The target is a ketosteroid isomerase-like protein from Gemmatimonadota.

Target sequence: MSMHTTPVDAVHAWIEAVNDADADRLVALSDARVEIIGPRGSVRGAEVLRDWLTRAGLTMQASRTFARGTAVVVHGRGVWRAPDGAVLGEQDVASRFVVEEGKIAAYERFDDLAAALARAGLAEEDEVSAG

Starting binder sequence: MSEEELQRYAVKMGAIYIEAAREGSDPAKILRRAVREFLRERGMSVEELERKVRGKERLVIRYMLAFMELEPIFKFTDEDEEELLRLFRRLLGR

Predicted structure:
């Protein structure tokens, strides 16, 4: 019942938590039973995100955001780094989120924006204007 | 053992695997390290792990891969899954 947290705001805060390597905040922004969906299946639980973040070298830069209702898709660039700062990989990514009651309930990553939009039931017209 | 507990084991081993993989290249050595460190952290023997995951080794590997593939730098084929499953079973004495 948060009157000032939109699904887009929740997702952007979540991405900020990733970029700040702030695992406590990332977990707090996620449903306790968040579903984290990949190509080979899914894992569930906010503590999975903590285990991931503390060992991942990811930063994410959002460039386009699409939203309608509880569905949000963010398109941007991910950079993965080794502990010494060397870039291990970099690519465009599309991330699908479901936001329920101000918390991320599902997260699914795609390589392709069109696929992410289709999965989310969104279209190009759902793009949120750059502020 | 519940699927939730199996997932938790797989995620913990996967997290160690990701960390170790950033330093090395041989999947067998990385997996062995991940299993050994997981066992050490929990004070668990390999025999106890084998007993807990017996008959569900593939499910453990699939949870592990699902977790690791959150990072696109880790891209696994079906052949990779089969190799990791074989290695995991070997480490368990199977």
């Amino acid at each position: 019942m948060s009157m000032h947290t939109t699904p887009v705001d929740a997702v952007h805060a979540w991405i900020e938590a990733v970029n700040d390597a702030d695992a406590d905040r990332l977990v707090a922004l996620s449903d306790a039973r968040v579903e984290i969906i990949g190509p080979r299946g899914s894992v569930r639980g906010a503590e999975v995100l903590r285990d991931w973040l503390t060992r991942a070298g990811l930063t994410m830069q959002a460039s386009r955001t699409f939203a309608r209702g509880t569905a949000v898709v963010v398109h941007g660039r991910g950079v993965w780094r080794a502990p010494d700062g060397a870039v291990l990989g970099e690519q465009d990514v599309a991330s699908r989120f479901v936001v329920e009651e101000g918390k991320i309930a599902a997260y699914e990553r795609f390589d392709d924006l069109a696929a992410a939009l289709a999965r989310a039931g969104l279209a190009e017209e759902d793009e949120v204007s750059a502020g | 053992m519940s699927e939730e507990e199996l997932q938790r084991y797989a995620v913990k081993m996967g997290a160690i695997y990701i960390e170790a993989a950033r330093e090395g290249s041989d999947p067998a050595k990385i997996l062995r390290r991940a299993v050994r460190e997981f066992l050490r952290e929990r004070g668990m023997s390999v025999e106890e792990l084998e007993r807990k995951v017996r008959g569900k080794e593939r499910l453990v590997i699939r949870y592990m891969l699902a977790f690791m593939e959150l990072e696109p730098i880790f891209k696994f084929t079906d052949e990779d899954e089969e190799e990791l499953l074989r290695l995991f079973r070997r480490l368990l004495g199977r």

Every structure and binding outcome here comes from prediction, and none has been measured.

## Trial 1: Q7K

Q7K, in helix 1 of the binder, is predicted to weaken binding relative to the starting design, our first reference. The glutamine lies against target V43 and R44 and hydrogen-bonds to the R44 backbone. Lysine gives up these contacts and only grazes target S42. The lost hydrogen bond is a plausible cause, and Q7 stays.

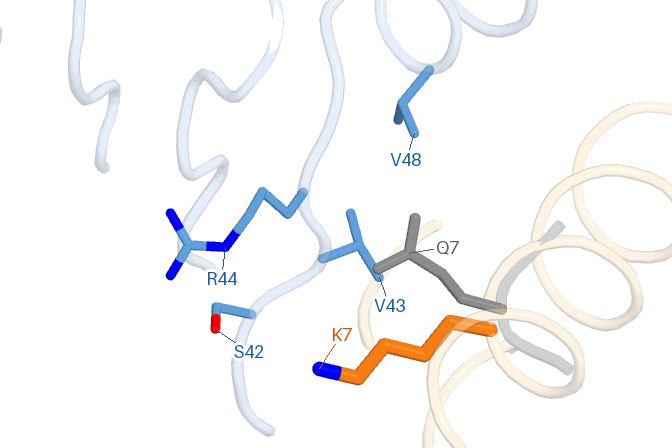
Q7K is shown with the old side chain in gray, the new one in orange, and target S42, V43, R44 and V48 in blue. These views use one predicted model apiece and draw its polar contacts as dashes; only those that persist from model to model count as bonds in the text.

## Trial 2: A66V

With A66V, in binder helix 4, computed binding goes up. Alanine reaches only target G41, whereas the branched valine rests along R40, G41, S42 and V43. It may help by covering more of this stretch of the target. The mutant becomes the reference.

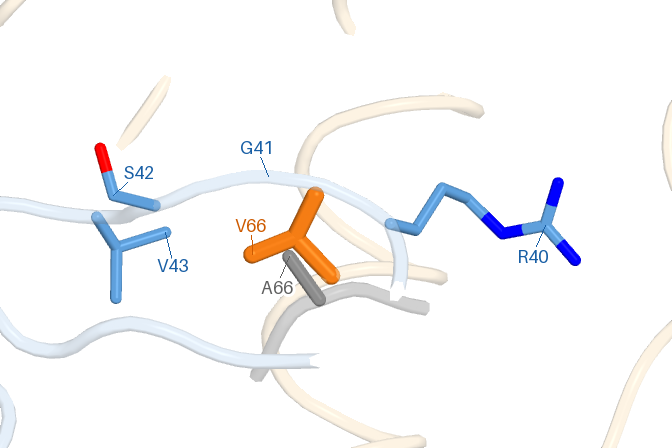
A66V is shown beside target R40, G41, S42 and V43.

## Trial 3: E19D

The helix 1 mutation E19D is predicted to strengthen binding. Both acids form a salt bridge with target R55, and the only other change is that binder K12 fits less closely against target D51. The shorter aspartate may have less flexibility to lose on pairing, but the contacts themselves do not explain the gain. D19 joins V66 in the reference.

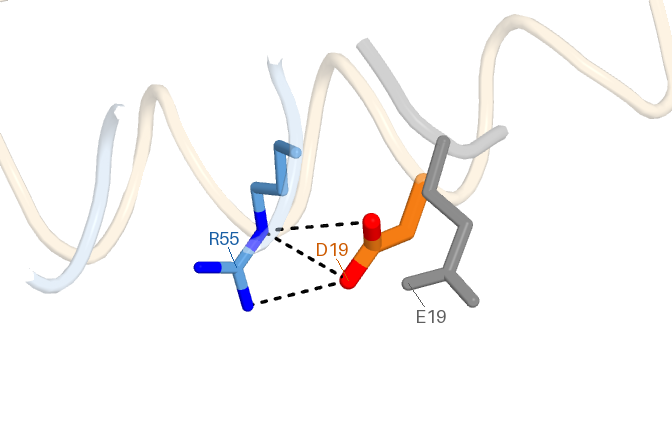
E19D is shown with target R55.

## Trial 4: D19P

Computed binding goes down when D19P changes the same position again. The salt bridge to target R55 disappears, and proline finds no lasting contact in its place. Proline also lacks the backbone NH that helical hydrogen bonding needs, so a disturbed helix 1 could add to the cost. The reference keeps D19.

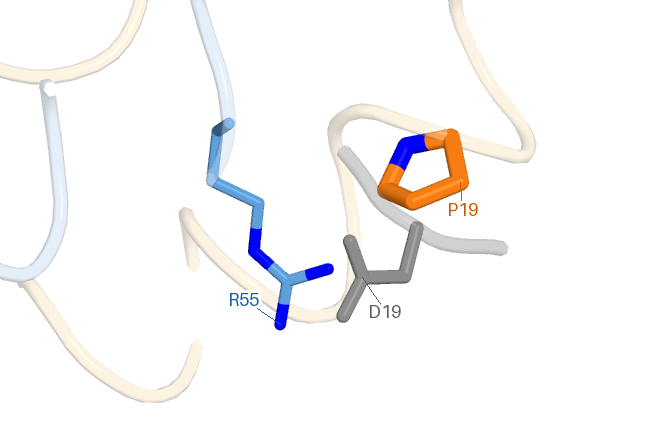
D19P appears alongside target R55.

## Trial 5: V66A

V66A restores the original helix 4 residue, and computed binding stays about the same. Position 66 again touches only target G41, while binder K12 gains contact with target D51, and binder E69 and T77 with target R40. These gains may compensate. The advantage of valine in trial 2 therefore looks uncertain or dependent on context, although V66 stays in the reference.

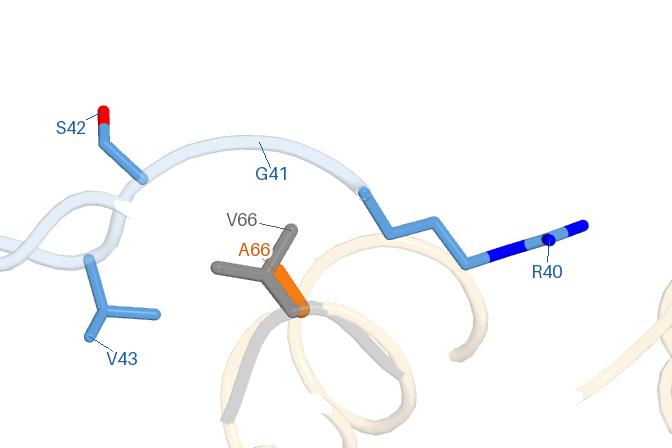
V66A is drawn with target R40, G41, S42 and V43.

## Trial 6: Q7F

Placing an aromatic ring in helix 1 with Q7F is predicted to weaken binding. Phenylalanine sits against target V43 and V48 but cannot make the hydrogen bond to the R44 backbone. Binder E4 also loses its salt bridge to target R33. Nonpolar contact seems a poor substitute for these polar links, and the mutation is dropped.

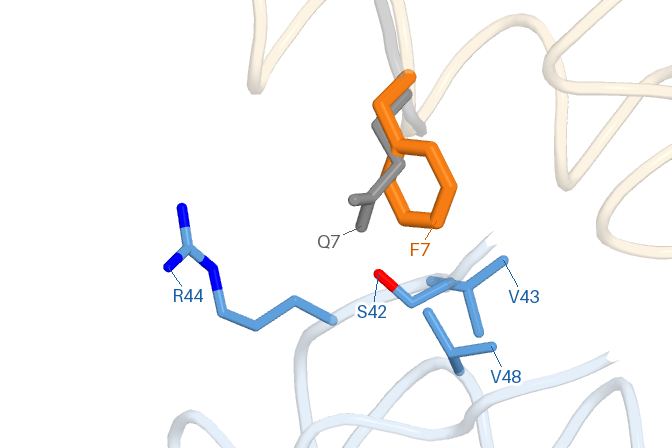
Q7F is shown near target S42, V43, R44 and V48.

## Trial 7: E81T

E81T, in binder helix 5, leaves predicted binding essentially unchanged. Glutamate forms a salt bridge with target R40, which threonine scarcely reaches. That bridge appears dispensable, perhaps because binder E69 and D78 also offer negative charge to this arginine. The reference retains E81.

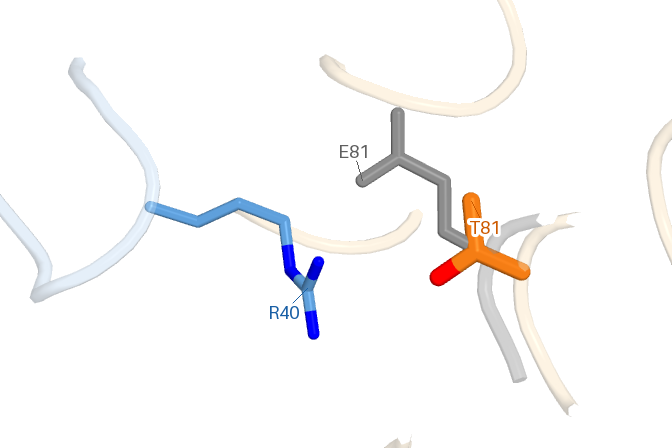
E81T is shown next to target R40.

## Trial 8: L65I, E71N and I73F

Together, L65I in helix 4 and E71N and I73F in the following loop are predicted to strengthen binding. Isoleucine at 65 keeps the leucine's contact with target R40. Where binder E71 leans on target A56, asparagine only brushes R55 and A56. At 73, isoleucine meets target L88 alone, but phenylalanine spreads across W80, L88 and G89.

An aromatic ring suits such a nonpolar patch, making F73 an attractive explanation, but its effect cannot be separated from the others. All three mutations enter the reference.

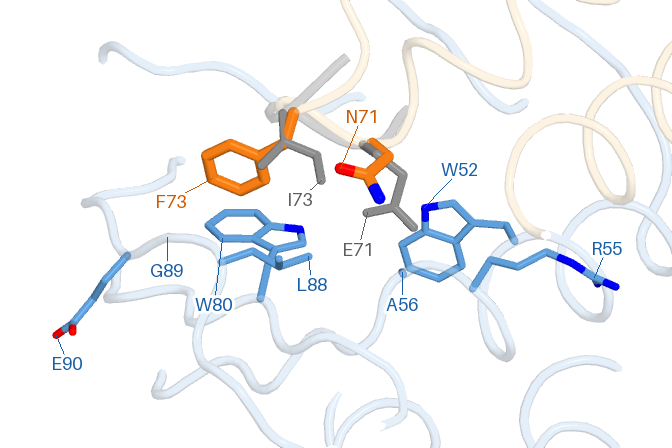
E71N and I73F are shown among target residues including R55, A56, W80, L88 and G89.

## Trial 9: Y63V

Computed binding holds roughly level with Y63V in helix 4. Tyrosine only skims target S42 and V43, and valine skims V43 alone, so the ring seems to contribute little. The backbone of binder A15 also loses its hydrogen bond to target R55, with no evident cost. Y63 remains.

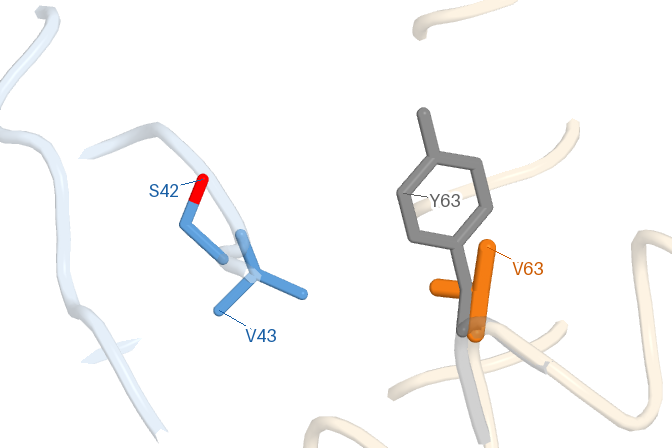
Y63V appears with target S42 and V43.

## Trial 10: A15Y, R22Y and N71G

When A15Y and R22Y in helix 1 are combined with N71G in the loop, computed binding goes down sharply. Binder A15 nestles against target D51 and R55, whereas tyrosine touches and hydrogen-bonds to R55 only. Position 22 shifts from target P83 to L88, and glycine at 71 makes only faint contacts.

Elsewhere, binder K12 loses its salt bridge to target D51, and binder I18 its contact with target R55. Crowding at 15 or a looser loop could be responsible, but no single mutation can be blamed. None is kept.

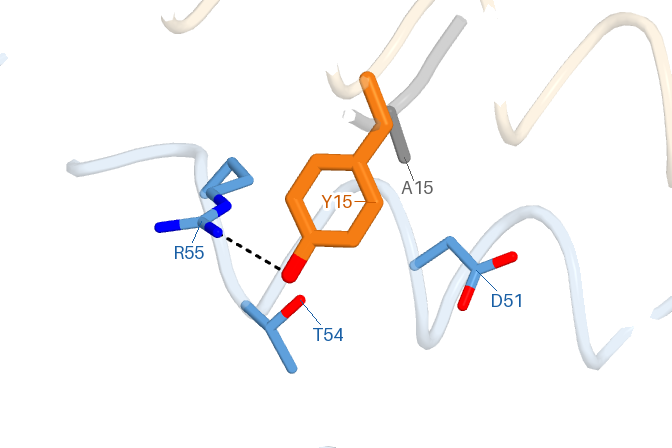
A15Y is shown with target D51, T54 and R55.

## Trial 11: Q7Y

Q7Y in helix 1 is predicted to weaken binding. Tyrosine lies against target V43 and R44 but, despite its hydroxyl, does not reproduce the glutamine's hydrogen bond to the R44 backbone. Lysine and phenylalanine lose the same bond, which adds to the case that it matters. Q7 stays.

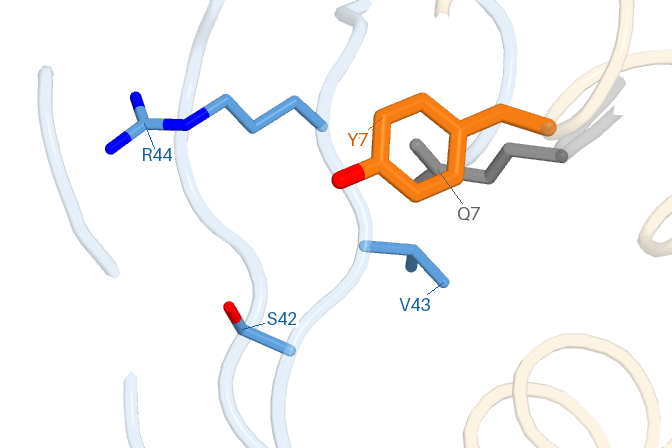
Q7Y is drawn beside target S42, V43 and R44.

## Trial 12: R62T

The helix 4 mutation R62T makes no appreciable difference to computed binding. In the current reference the arginine has no persistent contact with the target, and threonine makes none either, which probably explains the tolerance. The reference is unchanged.

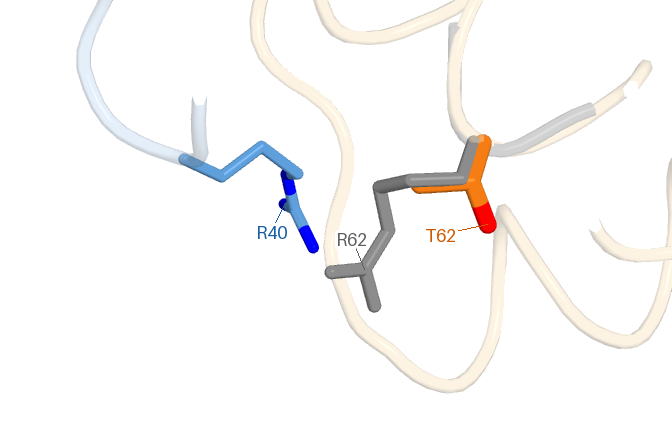
R62T is shown with target R40.

## Trial 13: Q7E

With Q7E in helix 1, predicted binding is about the same. Glutamate loses the close contact with target V43 but preserves the hydrogen bond to the R44 backbone. Among the replacements tried here, it alone keeps that bond and it alone avoids a penalty. This suggests that the position needs a hydrogen-bonding group with the reach of glutamine. The reference keeps Q7.

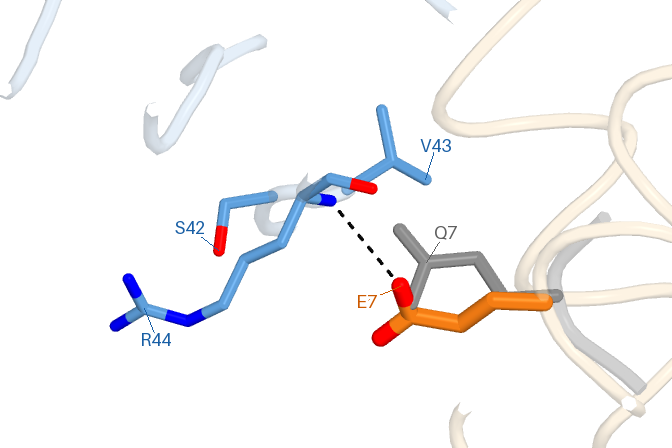
Q7E appears near target S42, V43 and R44.

## Trial 14: A15N

Computed binding goes down with A15N in helix 1. Asparagine still touches target R55 and adds a hydrogen bond to the D51 backbone, but the bond from the binder backbone to R55 is gone. Binder I18 also loses contact with target R55, and binder E69 no longer rests on target P39 and R40. A larger side chain may keep the helix from seating closely, so a new hydrogen bond need not be a net gain. A15 is retained.

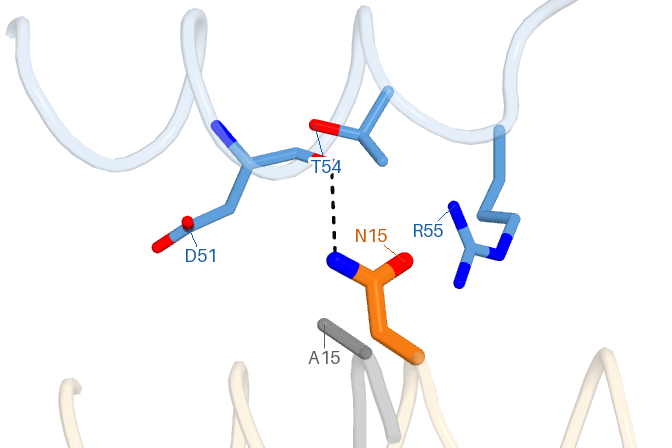
A15N is drawn with target D51, T54 and R55.

## Trial 15: Y63L

Y63L in helix 4 leaves computed binding roughly where it is. Leucine, like tyrosine, makes only glancing contact with target S42 and V43. Taken with Y63V, this points to a peripheral position that accepts nonpolar side chains of different sizes. The mutation is not carried forward.

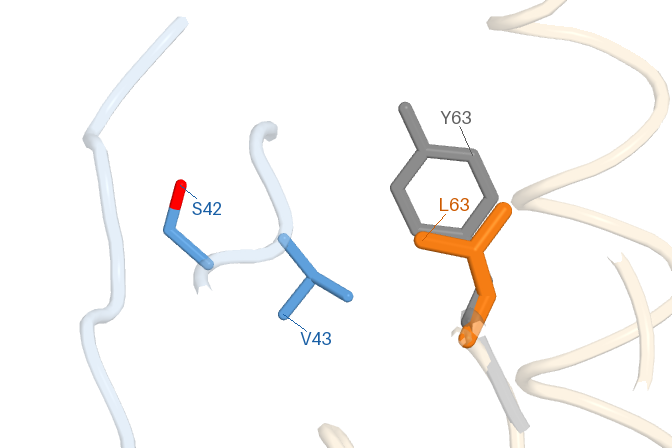
Y63L is shown beside target S42 and V43.

## Trial 16: E4Y

Near the start of helix 1, E4Y is predicted to be about neutral for binding. The salt bridge to target R33 gives way to a ring lying against R33 and R44. Aromatic rings often pair well with arginine, so one interaction may be replacing another of similar worth. E4 stays.

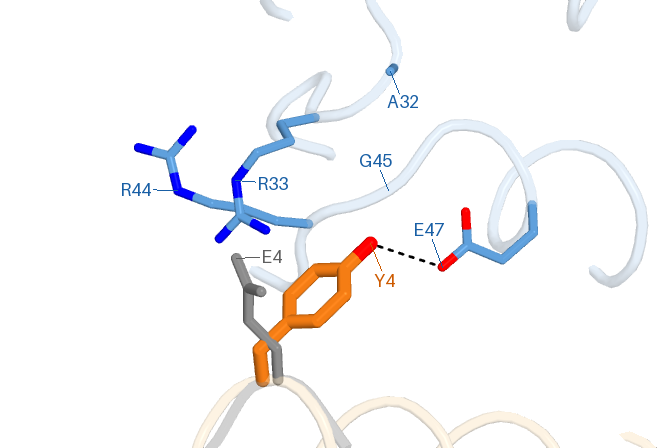
E4Y is shown among target A32, R33, R44, G45 and E47.

## Trial 17: F67Y

F67Y, in helix 4, is predicted to weaken binding greatly. Both rings sit against target V48, D51 and W52, and tyrosine adds a hydrogen bond to the D51 backbone. Around it, however, binder A15, I18 and E69 lose contact with target D51, R55 and P39, respectively.

The site may be too snug for an extra hydroxyl, which would also have to shed water to enter it. The reference keeps F67.

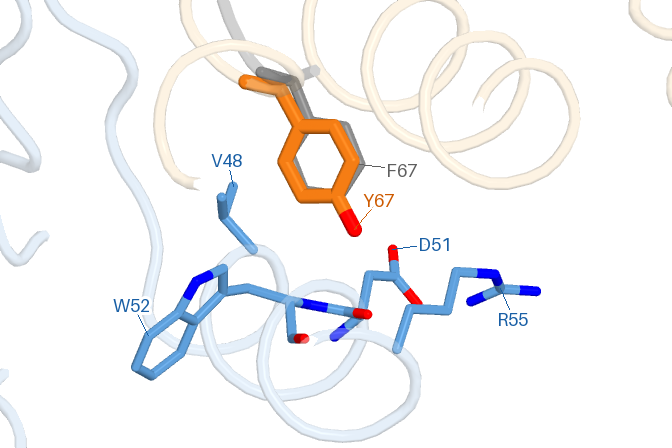
F67Y appears with target V48, D51, W52 and R55.

## Trial 18: M13L, A15R and R22K

With M13L, A15R and R22K together in helix 1, computed binding goes down steeply. Position 13 has no stable target contact before or after, and lysine at 22 keeps the arginine's contact with target P83. Arginine at 15 gains a salt bridge to target D51 but brings its positive charge close to target R55.

Bulk and repulsion at 15 would fit the earlier results there, though this trial does not isolate that mutation. All three are discarded.

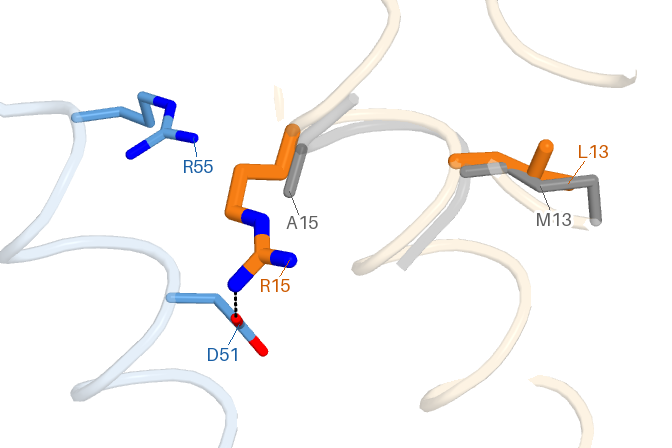
A15R and M13L are shown with target D51 and R55.

## Trial 19: K12Y

The helix 1 mutation K12Y is predicted to weaken binding. Lysine lies against target D51 and forms a salt bridge with it, while tyrosine holds no regular contact with the target. Binder A15 loses touch with D51 as well, suggesting that the charge pair helps position this part of the helix. K12 stays.

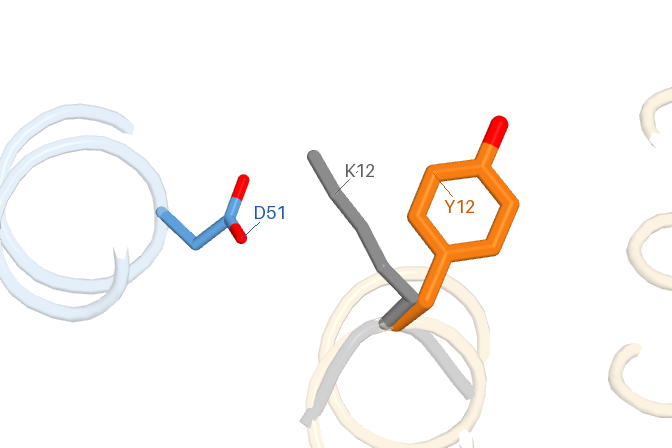
K12Y is drawn next to target D51.

## The resulting design

The best design is the reference established in trial 8, carrying E19D, L65I, A66V, E71N and I73F. Its computed binding is far stronger than that of the starting design, and its interface is predicted with confidence.

Final binder sequence: MSEEELQRYAVKMGAIYIDAAREGSDPAKILRRAVREFLRERGMSVEELERKVRGKERLVIRYMIVFMELNPFFKFTDEDEEELLRLFRRLLGR

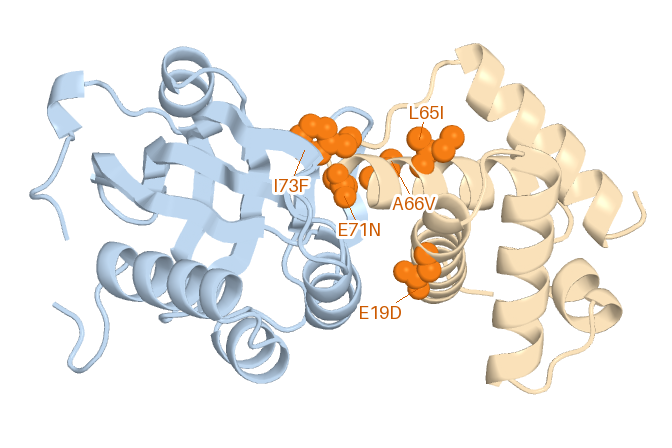
The whole final complex is shown with the target in pale blue, the binder in pale orange, and the side chains that differ from the start as orange spheres.

## What the predictions favor

Along binder helix 1, the predictions favor well-placed polar groups and a close fit. Position 7 does best with glutamine or glutamate, which hydrogen-bond to the backbone of target R44. Lysine at 12 and aspartate at 19 complement the charges of target D51 and R55, with a small alanine between them at 15.

On helix 4 and the following loop, they favor mostly nonpolar side chains. Binder F67 sits against target V48, D51 and W52, and binder L70, never varied, meets target I36 and W52. Binder F73 covers target W80, L88 and G89, though its support comes only in combination with I65 and N71. Valine at 66 follows target R40 to V43, with a benefit seen in one comparison but not the other. Binder E69 and D78, also never varied, pair with target R40. Binder positions 4, 62, 63 and 81 tolerate the replacements tried.

The predictions argue against losing the hydrogen bond at binder position 7, giving up the salt bridge at 12, enlarging 15, putting proline at 19, and adding a hydroxyl to the ring at 67, the most damaging single mutation tried.